This thread is about a 74-residue minibinder against pyroglutamyl-peptidase I from Culicidae (mosquitoes); the target chain used may be one domain of it.

Target: MPEKIIIVTGFGPFAGHEERNASWEAVKLLPDVFHFRKDAYQLRKYQVPVIYEEVNRILPQIWNQNPDLVVHVGVNGTINTINLEHFSYTFGYSKPDFAQHYLPSDKITLNGKHANEKECAMLKTNLNVERLVKELNLETNVACCCSTNVGNYLCGYIYVKSLDVNQDRTLFVHVPEVNEPYTSEQTMTTIYNVIGKCLEQLAAEHKLS

Starting binder: SDDPEEVRRYVTNDDLEQLRVVLRLMREDGIERVEIDIGDYTYVLDADGNLTVYDLDTGEELARAPIENVRFRR

Every structure and every binding outcome below was computed, and none of it was measured in the lab.

### Variant 1: L25→M, I31→K, I36→R

Under L25→M, I31→K and I36→R, predicted binding to the target was far worse, so the starting design remained the running best. Before the change, the binder's L25, on its second helix, sat against the target's M122. I31, in the loop after that helix, covered the target's F87, and I36, on the first strand, covered its Y89. With the three substitutions in place, the model no longer settled on a trustworthy way of docking. A likely reason is that two of them put positive charge where the binder had been offering greasy side chains to aromatic rings. L25→M was a milder swap, and its own share can't be separated out.

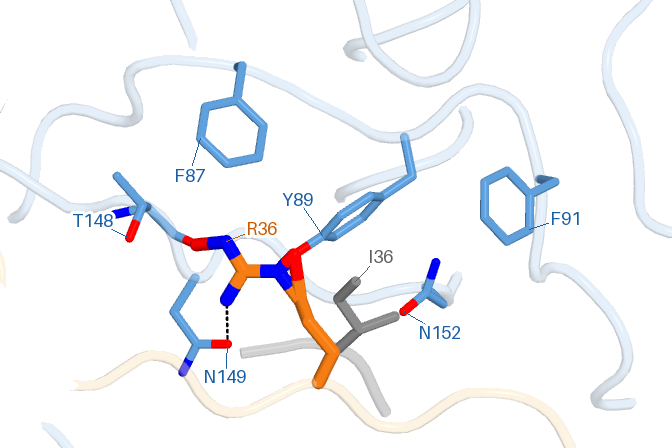
Close-up of I36→R, with the old side chain in gray, the new one in orange and target residues including Y89, F91 and N152 in blue. The close-ups each come from a single predicted structure, whose polar contacts are dashed; the text counts only contacts that most of the models share.

### Variant 2: V34→F, E35→K

When you put V34→F and E35→K into the binder, predicted affinity for the target fell sharply, and neither was kept. Both positions are on the first strand. V34 had been resting on the target's F87, while E35 made a side-chain hydrogen bond to the target's N149 and a backbone hydrogen bond to its Y89. Again the model gave no dependable docked arrangement. Phenylalanine is much larger than valine, and lysine reverses glutamate's charge, so either could have upset this stretch. The pair doesn't tell us which did.

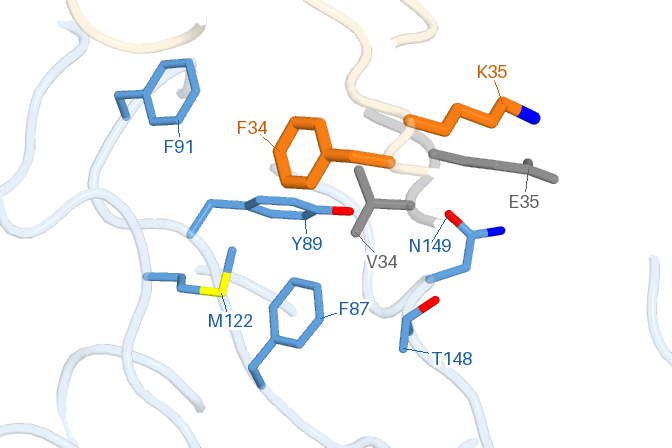
Close-up of V34→F and E35→K, with target residues including F87, Y89 and N149.

### Variant 3: L25→E, V34→G, I38→L

The effect of L25→E, V34→G and I38→L on predicted binding was favorable, and all three were carried forward. On the helix, E25 still touched the target's M122, reached C120 and A121 as well, and its side chain hydrogen-bonded to the backbone of A121 and M122. On the strand, G34 kept only slight contact with the target's F87, Y89 and T148. L38 stayed on F91 but let go of G92. The new hydrogen bonds from E25 are the most plausible source of the gain, since glutamate can make them and leucine can't. That is still an inference, because the three substitutions arrived together.

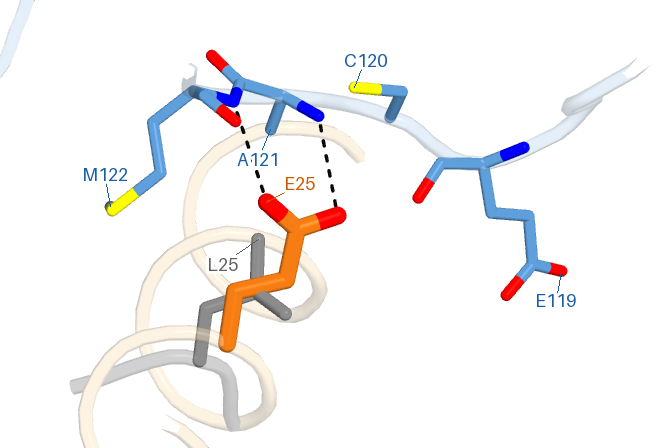
Close-up of L25→E, with the target's E119, C120, A121 and M122.

### Variant 4: Q18→D, E35→L

The Q18→D, E35→L mutant should bind the target far less avidly than the running best, according to the model, so it was dropped. D18, on the helix, stayed against the target's F91 and formed a salt bridge with its K107. On the strand, L35 kept the backbone hydrogen bond to the target's Y89 and still lay against N149, but the side-chain hydrogen bond to N149 was gone. Leucine has no polar group to offer an asparagine, which may account for some of the drop. The new salt bridge evidently wasn't enough to offset whatever was lost.

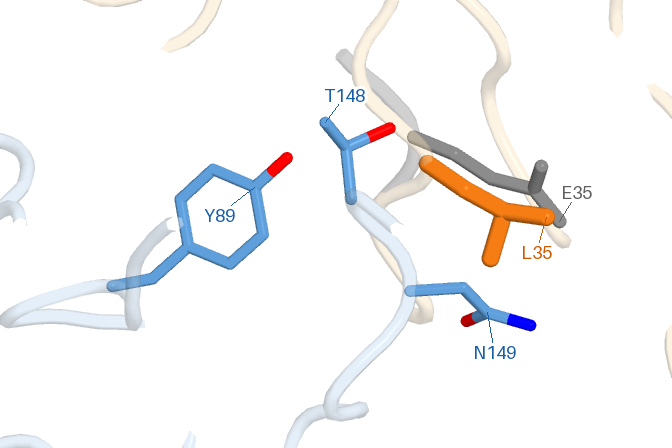
Close-up of E35→L, with the target's Y89, T148 and N149.

### Variant 5: G34→V, I36→L

Under G34→V and I36→L, predicted binding to the target was better, and both became part of the running best. The first of these restored the starting residue at position 34, and V34 once more lay against the target's F87, where glycine had offered very little. L36 held on to the target's Y89 and F91 but gave up N152, and the nearby V22 on the helix lost its contact with Y89. The likeliest benefit is the hydrophobic side chain returned to F87, though leucine at 36 may have contributed too.

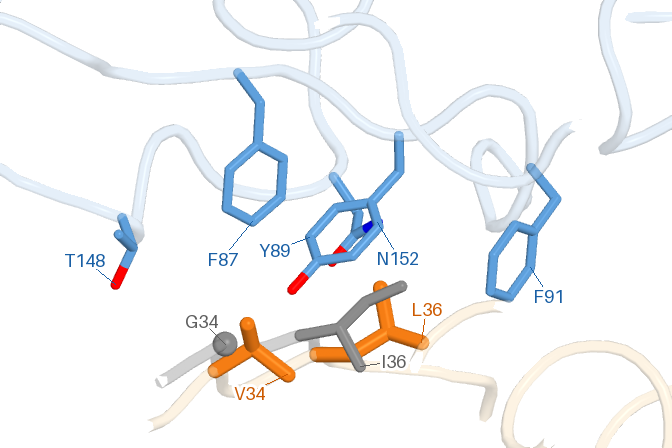
Close-up of G34→V and I36→L, with target residues including F87, Y89, F91 and N152.

### Variant 6: I31→A, V34→S

When you put I31→A and V34→S into the binder, predicted affinity for the target fell a long way, and the running best stood. I31 in the loop and V34 on the strand had both been pressing on the target's F87. A31 and S34 were left with only glancing contact there, S34 also grazing Y89 and T148. Both replacements are small, and serine is polar as well, so the aromatic ring probably lost much of its hydrophobic cover.

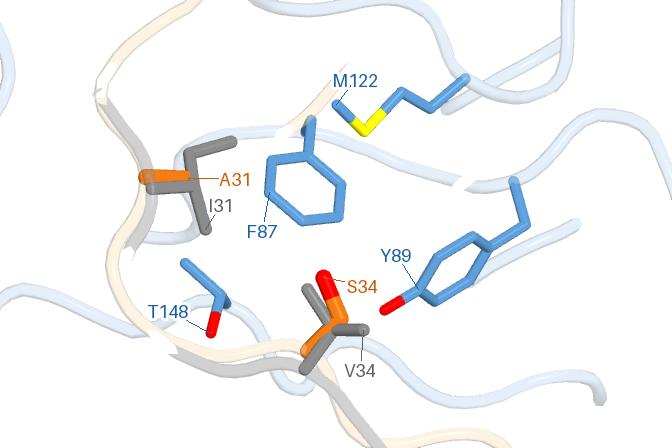
Close-up of I31→A and V34→S, with the target's F87, Y89, M122 and T148.

### Variant 7: Q18→D, I31→T

The effect of Q18→D and I31→T on predicted binding was detrimental, and neither was adopted. In the running best, the helix residue Q18 lay on the target's F91 and hydrogen-bonded to its K107. D18 kept the F91 contact and turned the K107 interaction into a salt bridge. In the loop, T31 hardly reached F87, which I31 had covered. Threonine is smaller and more polar than isoleucine, so weaker cover of F87 is a reasonable explanation, but aspartate at 18 can't be cleared of blame.

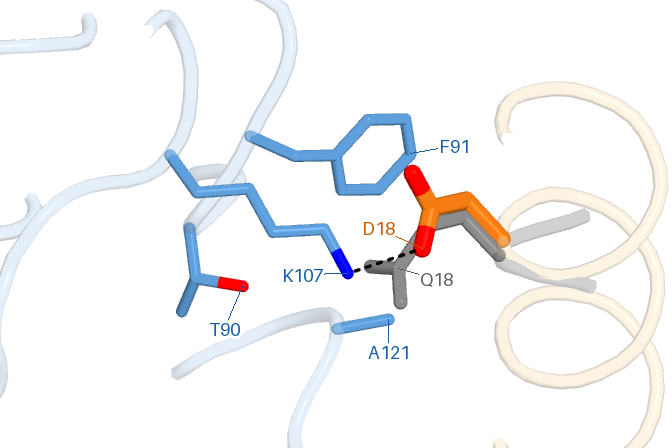
Close-up of Q18→D, with the target's T90, F91, K107 and A121.

### Variant 8: V22→M, V34→T

The V22→M, V34→T mutant should bind the target about as well as the running best does, by the model's estimate. With no advantage to show, it wasn't carried forward. On the helix, M22 moved from the target's F91 to Y89 and A121. On the strand, T34 stayed on F87 and added hydrogen bonds to Y89 and to the backbone of T148. Meanwhile, the binder's R24 lost its salt bridge with the target's E119. Those gains and losses may simply have balanced out.

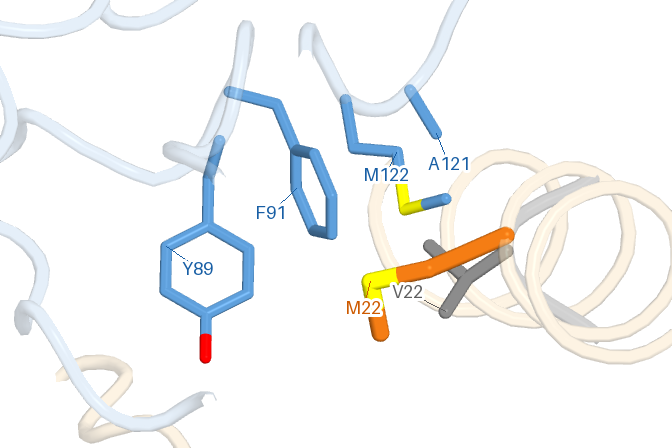
Close-up of V22→M, with the target's Y89, F91, A121 and M122.

### Variant 9: Q18→F, V21→Q, V34→F

Under Q18→F, V21→Q and V34→F, predicted binding to the target was far worse, and the running best was left alone. Q18 had been lying on the target's F91 and hydrogen-bonding to K107. V21, also on the helix, had been against E119 and A121, and V34 on the strand against F87. The model found no reliable docking for the new version. Two bulky aromatic rings replacing smaller side chains may have been too much for the interface to absorb, though V21→Q came along with them.

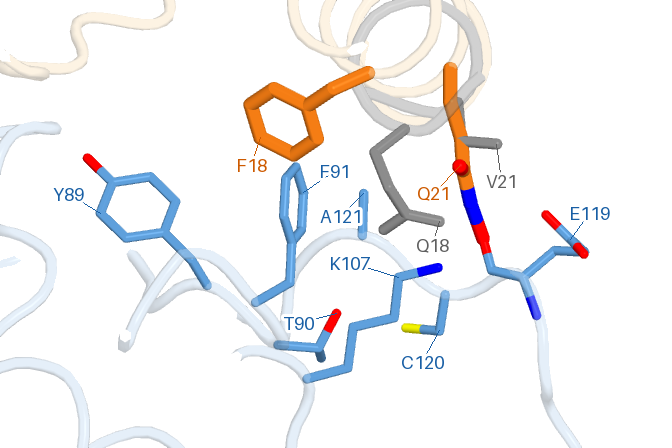
Close-up of Q18→F and V21→Q, with target residues including F91, K107, E119 and A121.

### Variant 10: M26→W, L36→I

When you put M26→W and L36→I into the binder, predicted affinity for the target dropped steeply, and both were discarded. M26, on the helix, had only brushed the target's M122, whereas W26 lay against both F87 and M122. On the strand, I36 kept Y89 but lost F91. Elsewhere, E25 lost its hydrogen bond to the backbone of M122, and D37 exchanged a backbone hydrogen bond to N152 for a hydrogen bond to N149. Tryptophan's bulk may have disturbed its neighbors. Isoleucine at 36 had been present in earlier running bests, so it is hard to blame on its own.

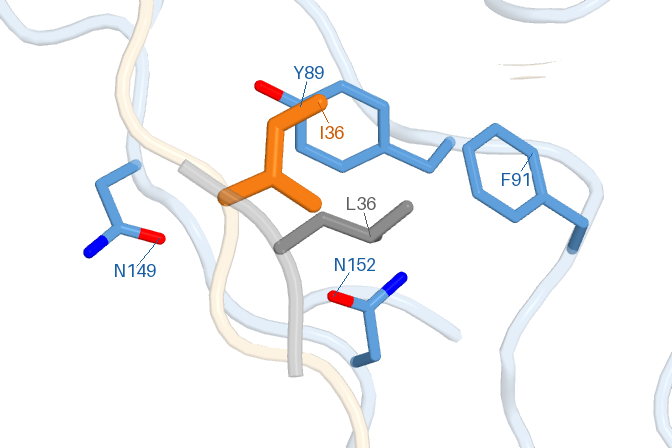
Close-up of L36→I, with the target's Y89, F91, N149 and N152.

### Variant 11: V22→M, I31→L

The effect of V22→M and I31→L on predicted binding was detrimental, so the running best didn't change. On paper, the contacts looked richer. On the helix, M22 covered the target's Y89, F91 and A121, where V22 had covered only F91. In the loop, L31 touched H86 and M122 as well as F87. The contacts don't explain the loss, which is a useful reminder that a longer list of neighbors needn't mean a better binder.

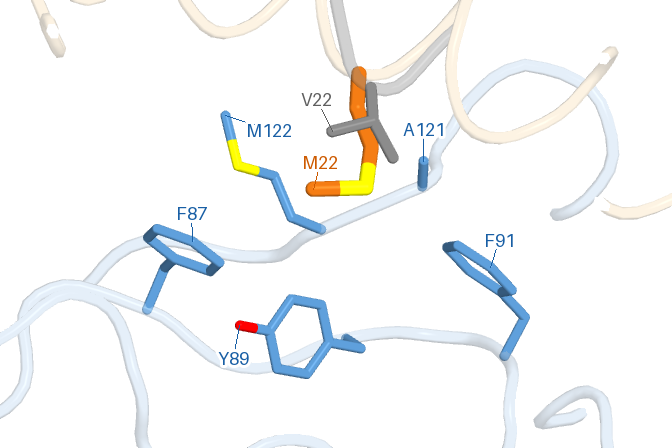
Close-up of V22→M, with target residues including Y89, F91, A121 and M122.

### Variant 12: Q18→M, V22→I, E25→A

The Q18→M, V22→I, E25→A mutant should bind the target far less avidly than the running best, in the model's view, and it was rejected. All three positions are on the helix. M18 lay on the target's F91 and A121 but lost the hydrogen bond to K107. I22 spread over Y89, F91, A121 and M122. A25 kept only M122, losing C120 and both hydrogen bonds to the backbone of A121 and M122. The polar contacts given up at 18 and 25 probably mattered more than the added hydrophobic ones, since neither methionine nor alanine has a side chain that can replace them.

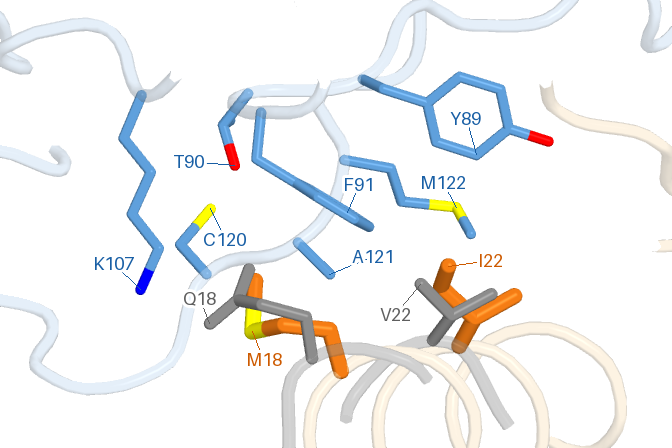
Close-up of Q18→M and V22→I, with target residues including Y89, F91, K107 and A121.

### Variant 13: Q18→A, V34→S, L36→Q

Under Q18→A, V34→S and L36→Q, predicted binding to the target was far worse, and none of the three was kept. On the helix, A18 still touched the target's F91 but no longer hydrogen-bonded to K107. On the strand, S34 remained on F87, and Q36 remained on Y89 and F91 while adding N152. Most of the partners were therefore unchanged. What did change was the character of the strand's side chains, two of which went from hydrophobic to polar against aromatic residues, and that may be why the prediction fell.

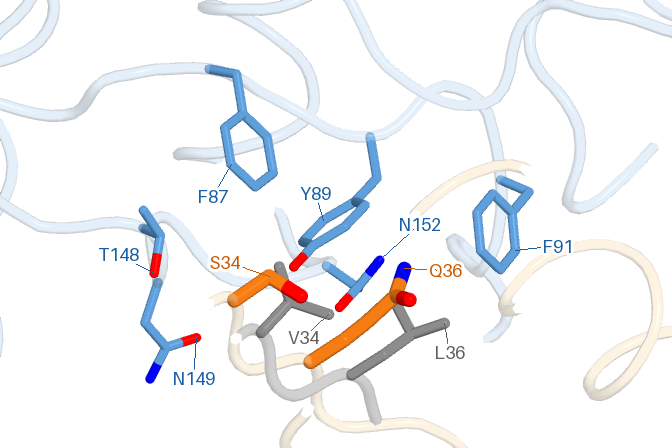
Close-up of V34→S and L36→Q, with target residues including F87, Y89, F91 and N152.

### Variant 14: V21→N, I31→F

When you put V21→N and I31→F into the binder, predicted affinity for the target rose sharply, and both joined the running best. On the helix, N21 replaced V21's packing on the target's E119 and A121 with a hydrogen bond to E119. In the loop, F31 covered H86, F87, K124 and T148, where I31 had covered F87 alone. Nearby, V22 regained Y89, and R24 hydrogen-bonded to the backbone of E119. A large aromatic side chain suits a site lined by F87 and H86, and a polar one suits E119, so either substitution could have helped.

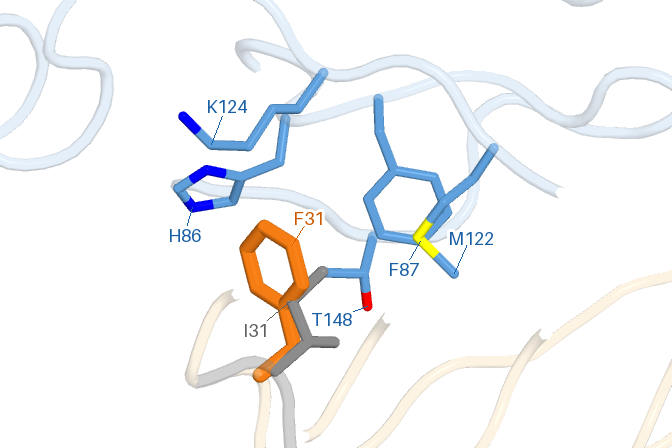
Close-up of I31→F, with target residues including H86, F87, K124 and T148.

### Variant 15: Q18→F, F31→L

The effect of Q18→F and F31→L on predicted binding was strongly detrimental, and the running best held. Q18 had been on the target's F91, and F31 on H86, F87, K124 and T148. With both replaced, the model had no convincing docked arrangement to offer. Leucine is smaller than phenylalanine and lacks its ring, while phenylalanine at 18 swaps a polar residue for a bulky hydrophobic one. Either change could be responsible.

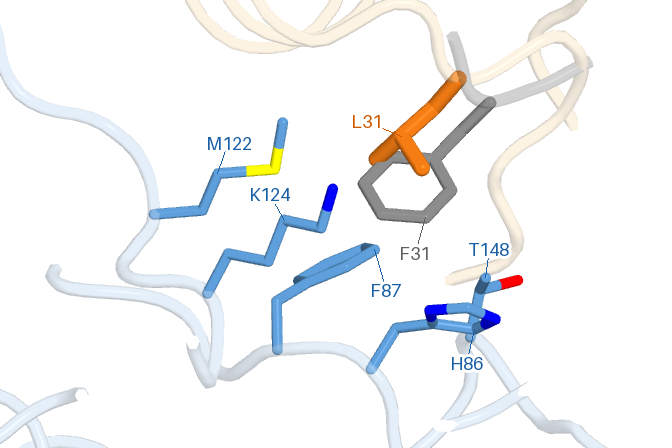
Close-up of F31→L, with target residues including H86, F87, K124 and T148.

### Where it ended up

The overall best was the design from variant 14, predicted to bind far better than the starting binder. Relative to the start, it carries V21→N, L25→E, I31→F, I36→L and I38→L, with V34 back at its original identity.

Final binder: SDDPEEVRRYVTNDDLEQLRNVLREMREDGFERVELDLGDYTYVLDADGNLTVYDLDTGEELARAPIENVRFRR

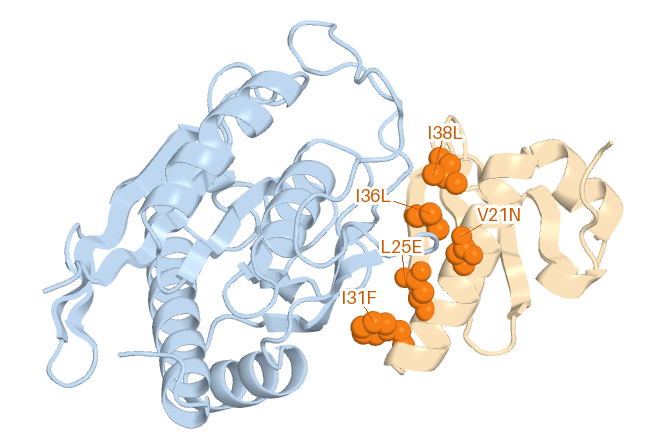
The whole final complex, with the target in pale blue, the binder in pale orange and the side chains that differ from the start as orange spheres.

### What this target wants from a binder

The predictions favor a hydrophobic strand and loop over the target's aromatic residues, with well-placed polar groups along the helix. At position 31, a large aromatic looks best for H86 and F87; lysine, alanine, threonine and leucine all appeared in losing variants, always with company. Position 34 favors a compact residue on F87. Valine served well and threonine held level alongside V22→M, while serine and phenylalanine each appeared only in steep losses. Position 36 favors leucine or isoleucine against Y89, and arginine and glutamine are poor bets. Leucine at 38 is in the best design, but it was tested only once.

On the helix, glutamate at 25 is favored for its hydrogen bonds to the backbone of A121 and M122, and asparagine at 21 for its hydrogen bond to E119. Keep glutamine at 18, since every replacement tried there came with a loss, and valine at 22, where nothing tried did better. On the strand, keep glutamate at 35 for N149. Avoid putting positive charge or extra bulk into the strand, and don't trade away the helix's polar contacts for more grease. Most of these substitutions were tested in combination, so treat each position's lesson as a strong hint rather than a proven rule.